The target is a polyketide cyclase from Actinomycetes, possibly a single domain of it.

Target sequence: MTGRVWSVEESLEIPAPPQVVYAALADVRRMAEWSPEVIWVWDRGDRFLGVNRKACWVWFATCRIVTADPGREFAFDNTTLGLPVARWGYRLTPTEQGTLVTEYWIDRRRHGGRRLLAELLGLVFTGTPAARRAAANRAGMRTTLRRLSADCQRAA

Starting minibinder: DDDDDDDEFDRLLRRARAIERRARRGDDDDDFVEDAAEAAQAEVLKEVLDLLRNGNFNPETAKKLIHAAQQIMVVVFFVLLRHERRRKRRR

Predicted structure:
Amino acid sequence: MTGRVWSVEESLEIPAPPQVVYAALADVRRMAEWSPEVIWVWDRGDRFLGVNRKACWVWFATCRIVTADPGREFAFDNTTLGLPVARWGYRLTPTEQGTLVTEYWIDRRRHGGRRLLAELLGLVFTGTPAARRAAANRAGMRTTLRRLSADCQRAA
Amino acid sequence: DDDDDDDEFDRLLRRARAIERRARRGDDDDDFVEDAAEAAQAEVLKEVLDLLRNGNFNPETAKKLIHAAQQIMVVVFFVLLRHERRRKRRR
């Protein structure tokens, strides 16, 4: 099998209704409150520009919303210079105690036929090699879900 | 004659100054600001490809490129922040 990980999912049950969780996620500016890498988001409606930092690295993530299904799923695609990079998304499932939130990341750099270029850009802009991206994302996704949960509980 | 690496990094810095000057004049709209972020990343890509084509992609030139790239990224980020503050103040 390959050593490359092309997708990651992390889940957390959040004690808040799906509508409350969805409203928080759909306000993309709030990613800066939960994500360990996003420091600011410029919201353009159906698309947004993420400003990201890791150590001394700063880069921009151009994103387009691809799923906005209230209370069920919110997802967006990241591109760099038109090249596919990633899909990020959140599936929401009602539970007796609240909402099971599944955050997912899909590496899309093998899509579009220019994988090696997209991987080189990722290394140059973020300092994180493609082989390390999935592990870094898994840790960041756990942090995001915990912070989102804390935030949704305060709002309740 | 001068090192081609220096000329390429000077272009990145000149682009950053041009973006900043246009923003200071108030000639920035949402499309200009978004295009500036993409253009900054495109200029960095162009420099990476030029270094690779010429066989000059080595640790020393990579450090210079990363430094120049971070300068233009930071300039564009401050242009975005200034633009957003101006938007919030409009009637």

Every structure and binding outcome here is computed, and nothing is measured.

The first step changes binder Val48 to Trp, Leu80 to Trp and Leu81 to Met, and predicted binding is sharply reduced. In the starting design, Val48 rests against target Leu120 and Val124, Leu80 sits among target Trp40, Trp42, Leu49 and Phe60, and binder Leu81 touches target Trp40. The variant cannot be placed reliably on the target. Two bulky indoles may overcrowd the interface, though no single replacement can be blamed. The starting design remains the incumbent, the best so far and the basis for the next step.

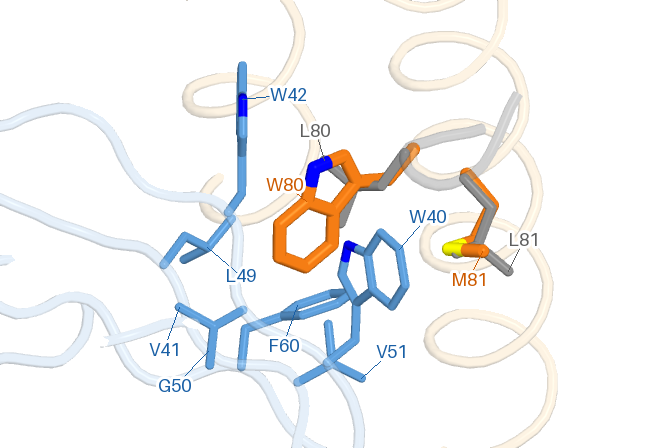
Binder Leu80 to Trp and Leu81 to Met near target Trp40, Trp42, Leu49 and Phe60, with old side chains gray, new ones orange and target residues blue. These views use one predicted model apiece and draw its polar contacts as dashes; a bond that most other predictions lack is treated as absent in the text.

Changing Gln41 to Asp, in the binder's second helix, is predicted to be strongly deleterious. The glutamine hydrogen-bonds to the backbone of target Phe60 and lies against target Phe60 and Phe125. With aspartate, no dependable binding mode emerges, probably because a short, charged side chain is costly to bury between aromatic rings. Gln41 stays.

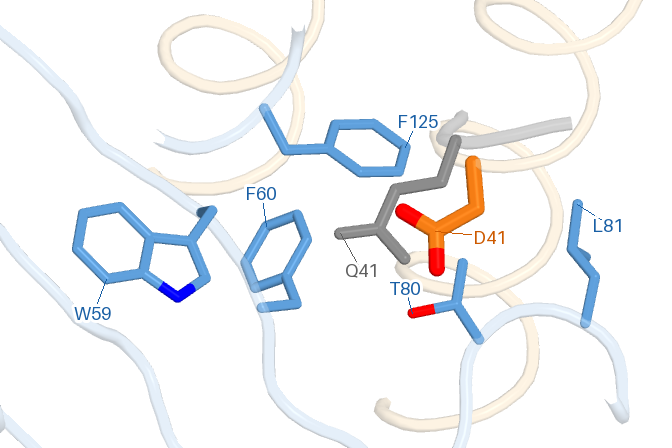
Binder Gln41 to Asp, with target Phe60, Leu81 and Phe125.

Binder Leu81 to Val, in the third helix, is predicted to be neutral. Leucine leans on target Trp40, whereas the shorter valine only grazes it, which suggests that this contact contributes little. The incumbent keeps its leucine.

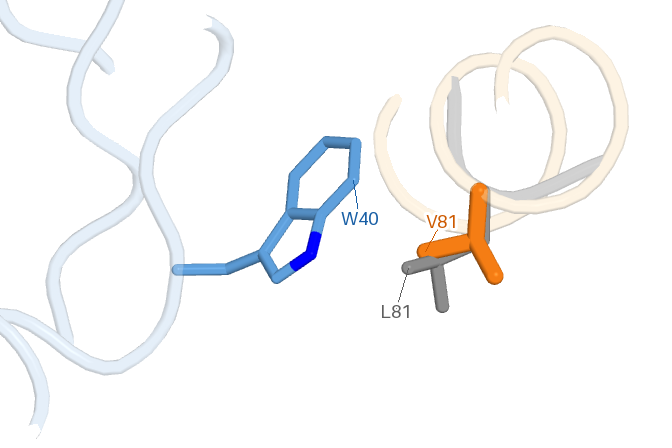
Binder Leu81 to Val beside target Trp40.

The next step combines Glu34 to Arg, Val76 to Ile and Phe77 to Lys, and the calculation heavily disfavors it. In the incumbent, Glu34 touches target Trp42 and forms salt bridges with target Arg44 and Arg47. Val76 meets target Phe60, and Phe77 covers target Ile39, Trp40, Val51 and Phe60. The variant's placement is uncertain, and it is dropped. Repulsion between arginines and a lysine charge on a hydrophobic patch are both plausible causes.

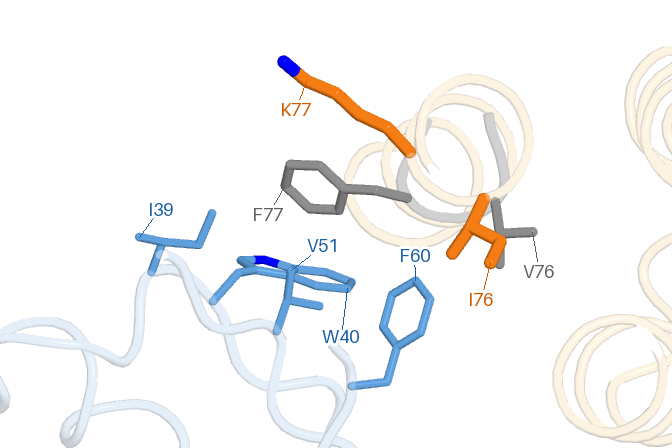
Binder Phe77 to Lys and Val76 to Ile, overlaid on the incumbent's pose, with target Ile39, Trp40, Val51 and Phe60.

Val48 to Pro is predicted to impair binding severely. The valine contacts target Leu120 and Val124, while the proline variant yields no trustworthy complex. Proline lacks the backbone NH needed for helical hydrogen bonding, so it may distort the binder's second helix. Val48 is retained.

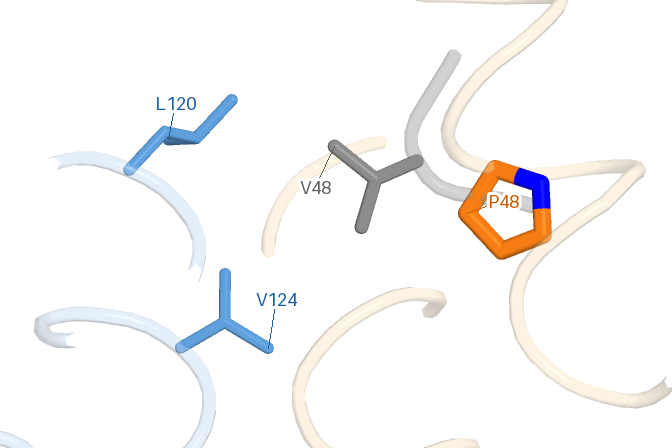
Binder Val48 to Pro, with target Leu120 and Val124.

With Gln41 to Met, predicted binding is improved. Methionine gives up the hydrogen bond to the backbone of target Phe60, but still lies against target Phe60 and Phe125 and also reaches target Leu81. A flexible, nonpolar chain seems to suit this greasy site better than an amide.

Elsewhere, binder Ala37, Phe57 and Ile66 pick up target Leu49, Leu120 and Val124, respectively, while binder Phe77 loses target Phe60 and binder Leu80 loses target Trp40. The Met41 design becomes the incumbent.

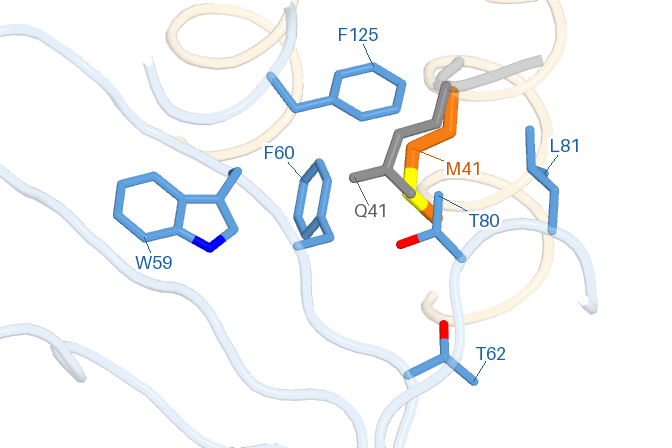
Binder Gln41 to Met among target Phe60, Leu81 and Phe125.

Together, Val33 to Tyr, Glu34 to Trp and Val48 to Leu are predicted to be very harmful. Val33 touches target Trp42, but the tyrosine finds no lasting partner. The tryptophan trades Glu34's salt bridges for packing against target Trp42, Arg44, Phe48 and Leu49, and binder position 48 moves from target Leu120 to Leu117.

The binder as a whole shifts. Its Asp35 and Glu38 now pair with target Arg44 and Arg47, but its Ala37 and Met41 both leave target Phe60. The new contacts apparently fail to make up for the disturbed central packing, and the incumbent stands.

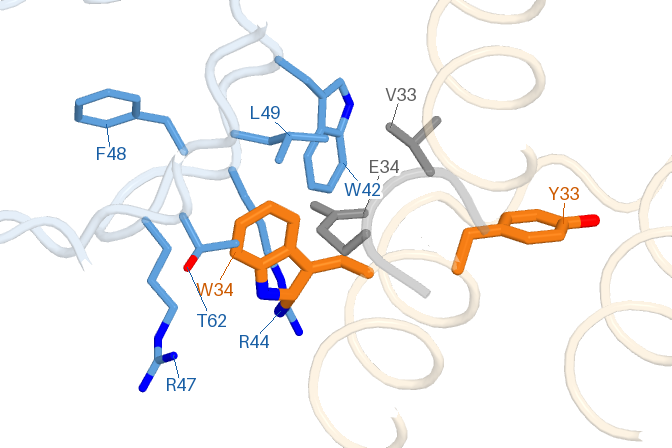
Binder Glu34 to Trp and Val33 to Tyr near target Trp42, Arg44, Arg47 and Leu49.

Met41 to Leu is disfavored by the calculation. Both side chains touch target Phe60, Leu81 and Phe125, so the partners alone do not explain the result. Nearby changes are mixed: binder Leu80 regains target Trp40, for example, while binder Ala37 loses target Leu49. Branched leucine may simply fit less comfortably than unbranched methionine, which is kept.

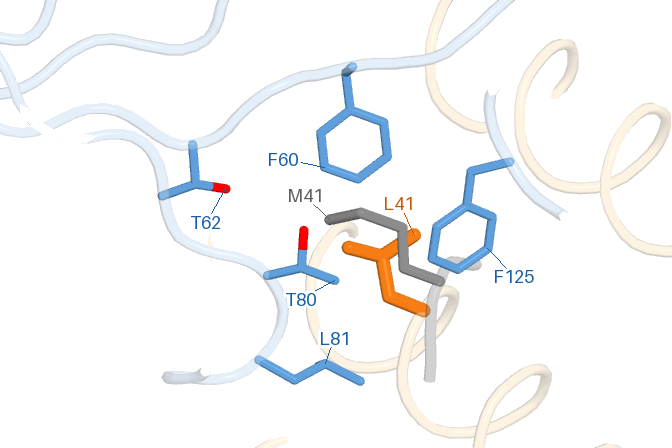
Binder Met41 to Leu, with target Phe60, Leu81 and Phe125.

A step joining Asp30 to Glu, Phe57 to Leu and Glu84 to Asp is predicted to be beneficial. Binder position 30 keeps its backbone hydrogen bond to target Arg44, and loop position 57 lets go of target Leu120. Where Glu84 only brushes target Trp42, the shorter aspartate settles against both Trp40 and Trp42. Binder Val33 and Leu80 also gain target Trp40, and binder Met73 gains target Val58. Closer packing around the tryptophans could explain the gain, but the replacements are not tested separately. All three pass into the new incumbent.

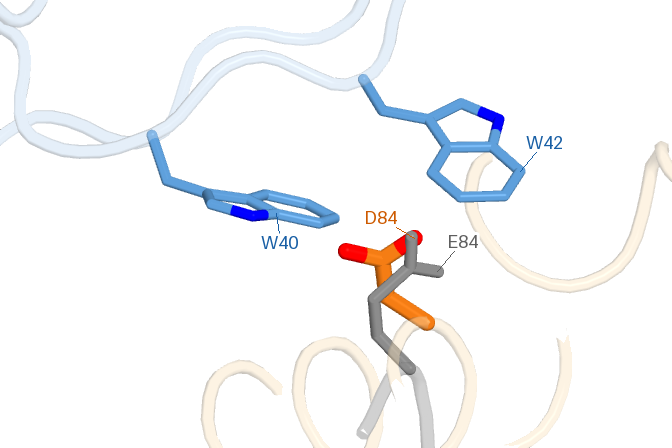
Binder Glu84 to Asp beside target Trp40 and Trp42.

After Val33 to Pro, Leu45 to Ala and Gln70 to Glu, predicted binding is greatly reduced. The incumbent's Val33 meets target Trp40 and Trp42, and its Leu45 meets target Leu81, Leu117 and Leu121. Its Gln70 lies against target Trp57 and hydrogen-bonds to the backbones of target Val58 and Phe125. The variant has no reliable docked position and is set aside. A proline in a helix, lost hydrophobic bulk and a new charge could each contribute.

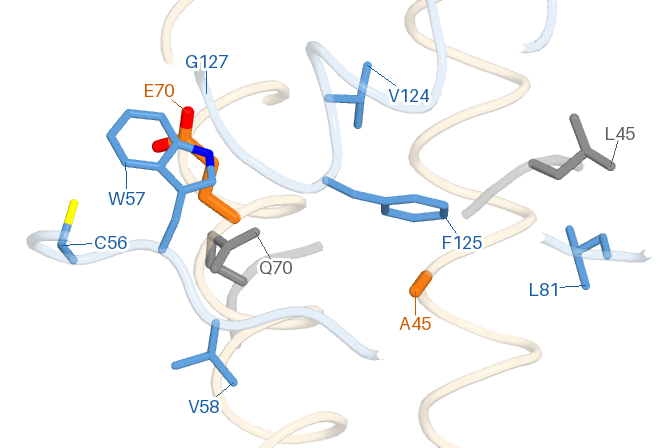
Binder Gln70 to Glu and Leu45 to Ala, overlaid on the incumbent's pose, with target Trp57, Val58, Leu81 and Phe125.

On its own, Gln70 to Leu is predicted to be highly deleterious. No convincing complex results, so the incumbent is kept. Leucine could in principle pack against target Trp57, but its side chain cannot reproduce glutamine's hydrogen bonds to the target backbone. The site probably needs a hydrogen-bond donor, which the charged glutamate of the previous step also lacks.

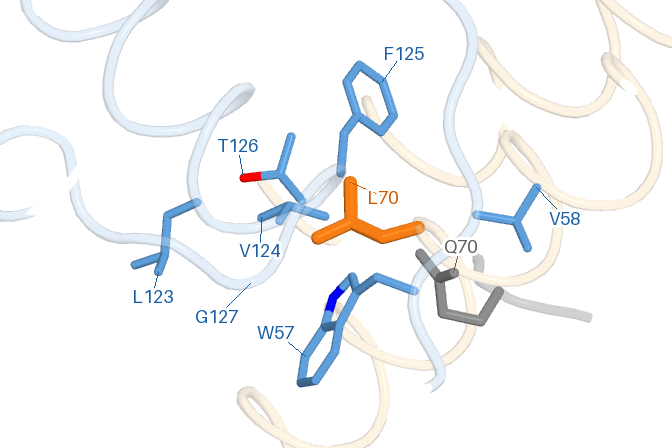
Binder Gln70 to Leu, overlaid on the incumbent's pose, with target Trp57, Val58 and Phe125.

The combination of Val33 to Ala, Glu38 to Lys and Leu80 to Ser is predicted to impair binding drastically. Binder Val33 and Leu80 both contact target Trp40, with Val33 also on target Trp42, while Glu38 only skims target Leu81. The variant's position is unresolved, and it is discarded. Stripping nonpolar cover from the tryptophans is a likely cost, although the charge reversal may matter too.

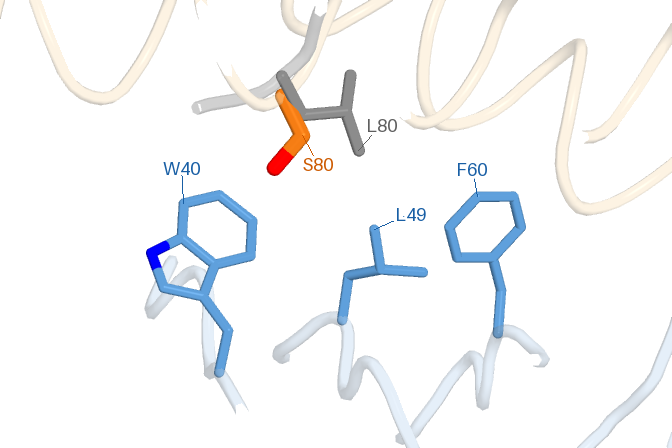
Binder Leu80 to Ser, overlaid on the incumbent's pose, with target Trp40, Leu49 and Phe60.

Ala37 to Leu is predicted to be harmful. Leucine reaches the same target residues as alanine, Leu49 and Phe60. Although some contacts appear elsewhere, binder Met41 loses target Phe60, Val33 loses target Trp40, and Glu30 loses its hydrogen bond to target Arg44. The extra bulk seems to push its neighbors out of place, and Ala37 stays.

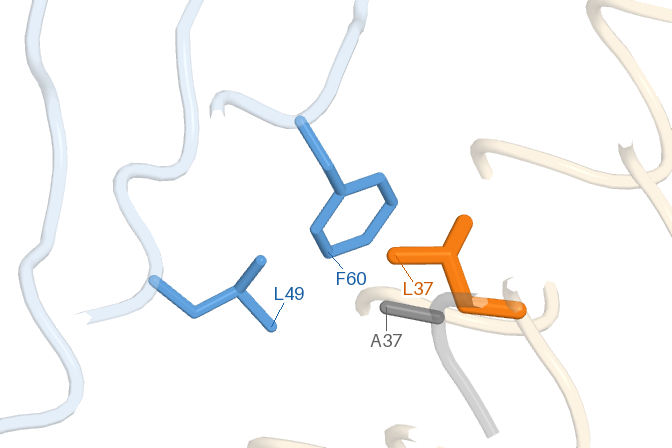
Binder Ala37 to Leu against target Leu49 and Phe60.

The calculation strongly disfavors Met73 to Ile. Isoleucine retains methionine's contacts with target Val58, Phe60 and Phe125, and even adds target Trp59. However, binder Val33, Ile66 and Val74 come away from target Trp40, Val124 and Val58, respectively. A stiff, beta-branched residue may alter how the third helix seats, though the contacts hardly explain so large a drop. The incumbent is unchanged.

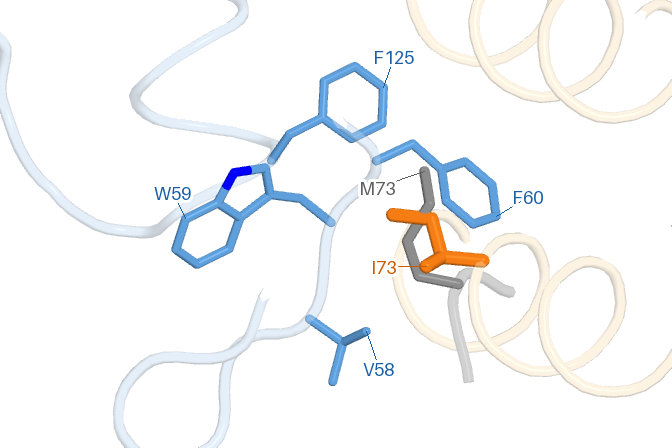
Binder Met73 to Ile, with target Val58, Trp59, Phe60 and Phe125.

Making Asp1 to Ser, Asp27 to Gly and Lys88 to Arg together is predicted to improve binding. Binder positions 1 and 27 lie in loops and 88 in the third helix, and none has a persistent target partner before or after. The only contact change is that binder Leu45 loses target Leu117, so the interface offers no explanation. An effect on the binder's net charge or loop conformation is possible. All three replacements are kept.

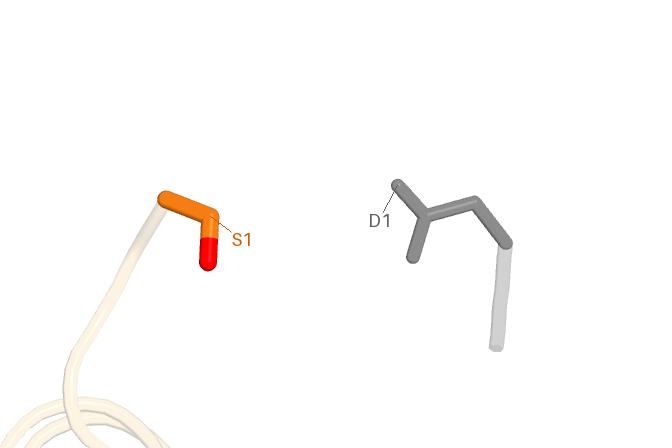
Binder Asp1 to Ser, with the earlier binder overlaid on the new pose and no target residue near enough to draw.

This design is the best overall, with predicted binding much improved over the start. It carries Asp1 to Ser, Asp27 to Gly, Asp30 to Glu, Gln41 to Met, Phe57 to Leu, Glu84 to Asp and Lys88 to Arg.

Final sequence: SDDDDDDEFDRLLRRARAIERRARRGGDDEDFVEDAAEAAMAEVLKEVLDLLRNGNLNPETAKKLIHAAQQIMVVVFFVLLRHDRRRRRRR

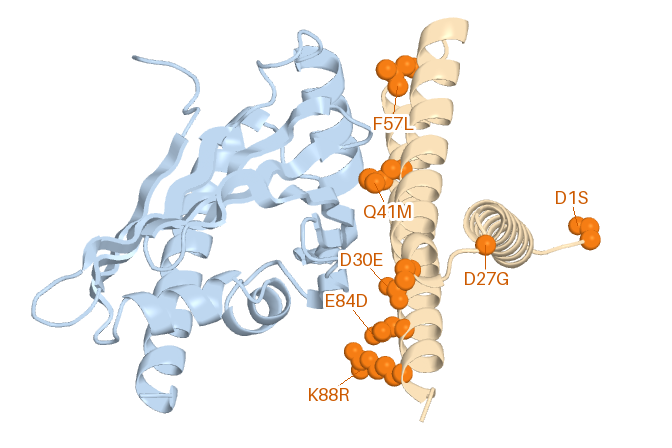
The whole final complex, with the target pale blue, the binder pale orange and side chains that differ from the start as orange spheres.

Against this target, the predictions favor two helices laid across a hydrophobic surface centered on target Phe60 and Phe125. There they prefer flexible methionines at binder positions 41 and 73, a small alanine at 37, and at 70 a glutamine, whose amide can hydrogen-bond to the target backbone, although those bonds are not seen in the final model. Nonpolar binder Val33, Phe77 and Leu80, joined by Asp84, cover the patch around target Trp40 and Trp42. Binder Leu45 meets target Leu81 and Leu121, and acidic Asp31 and Glu34 face the target's arginines. Support for these surrounding positions comes only from modelled contacts and combined replacements.

The calculations argue against aspartate at binder position 41, branched substitutes for either methionine, extra bulk at 37, leucine at 70 and proline in the second helix. They also disfavor combinations that remove the acid at 34 or put polar residues at 77 or 80.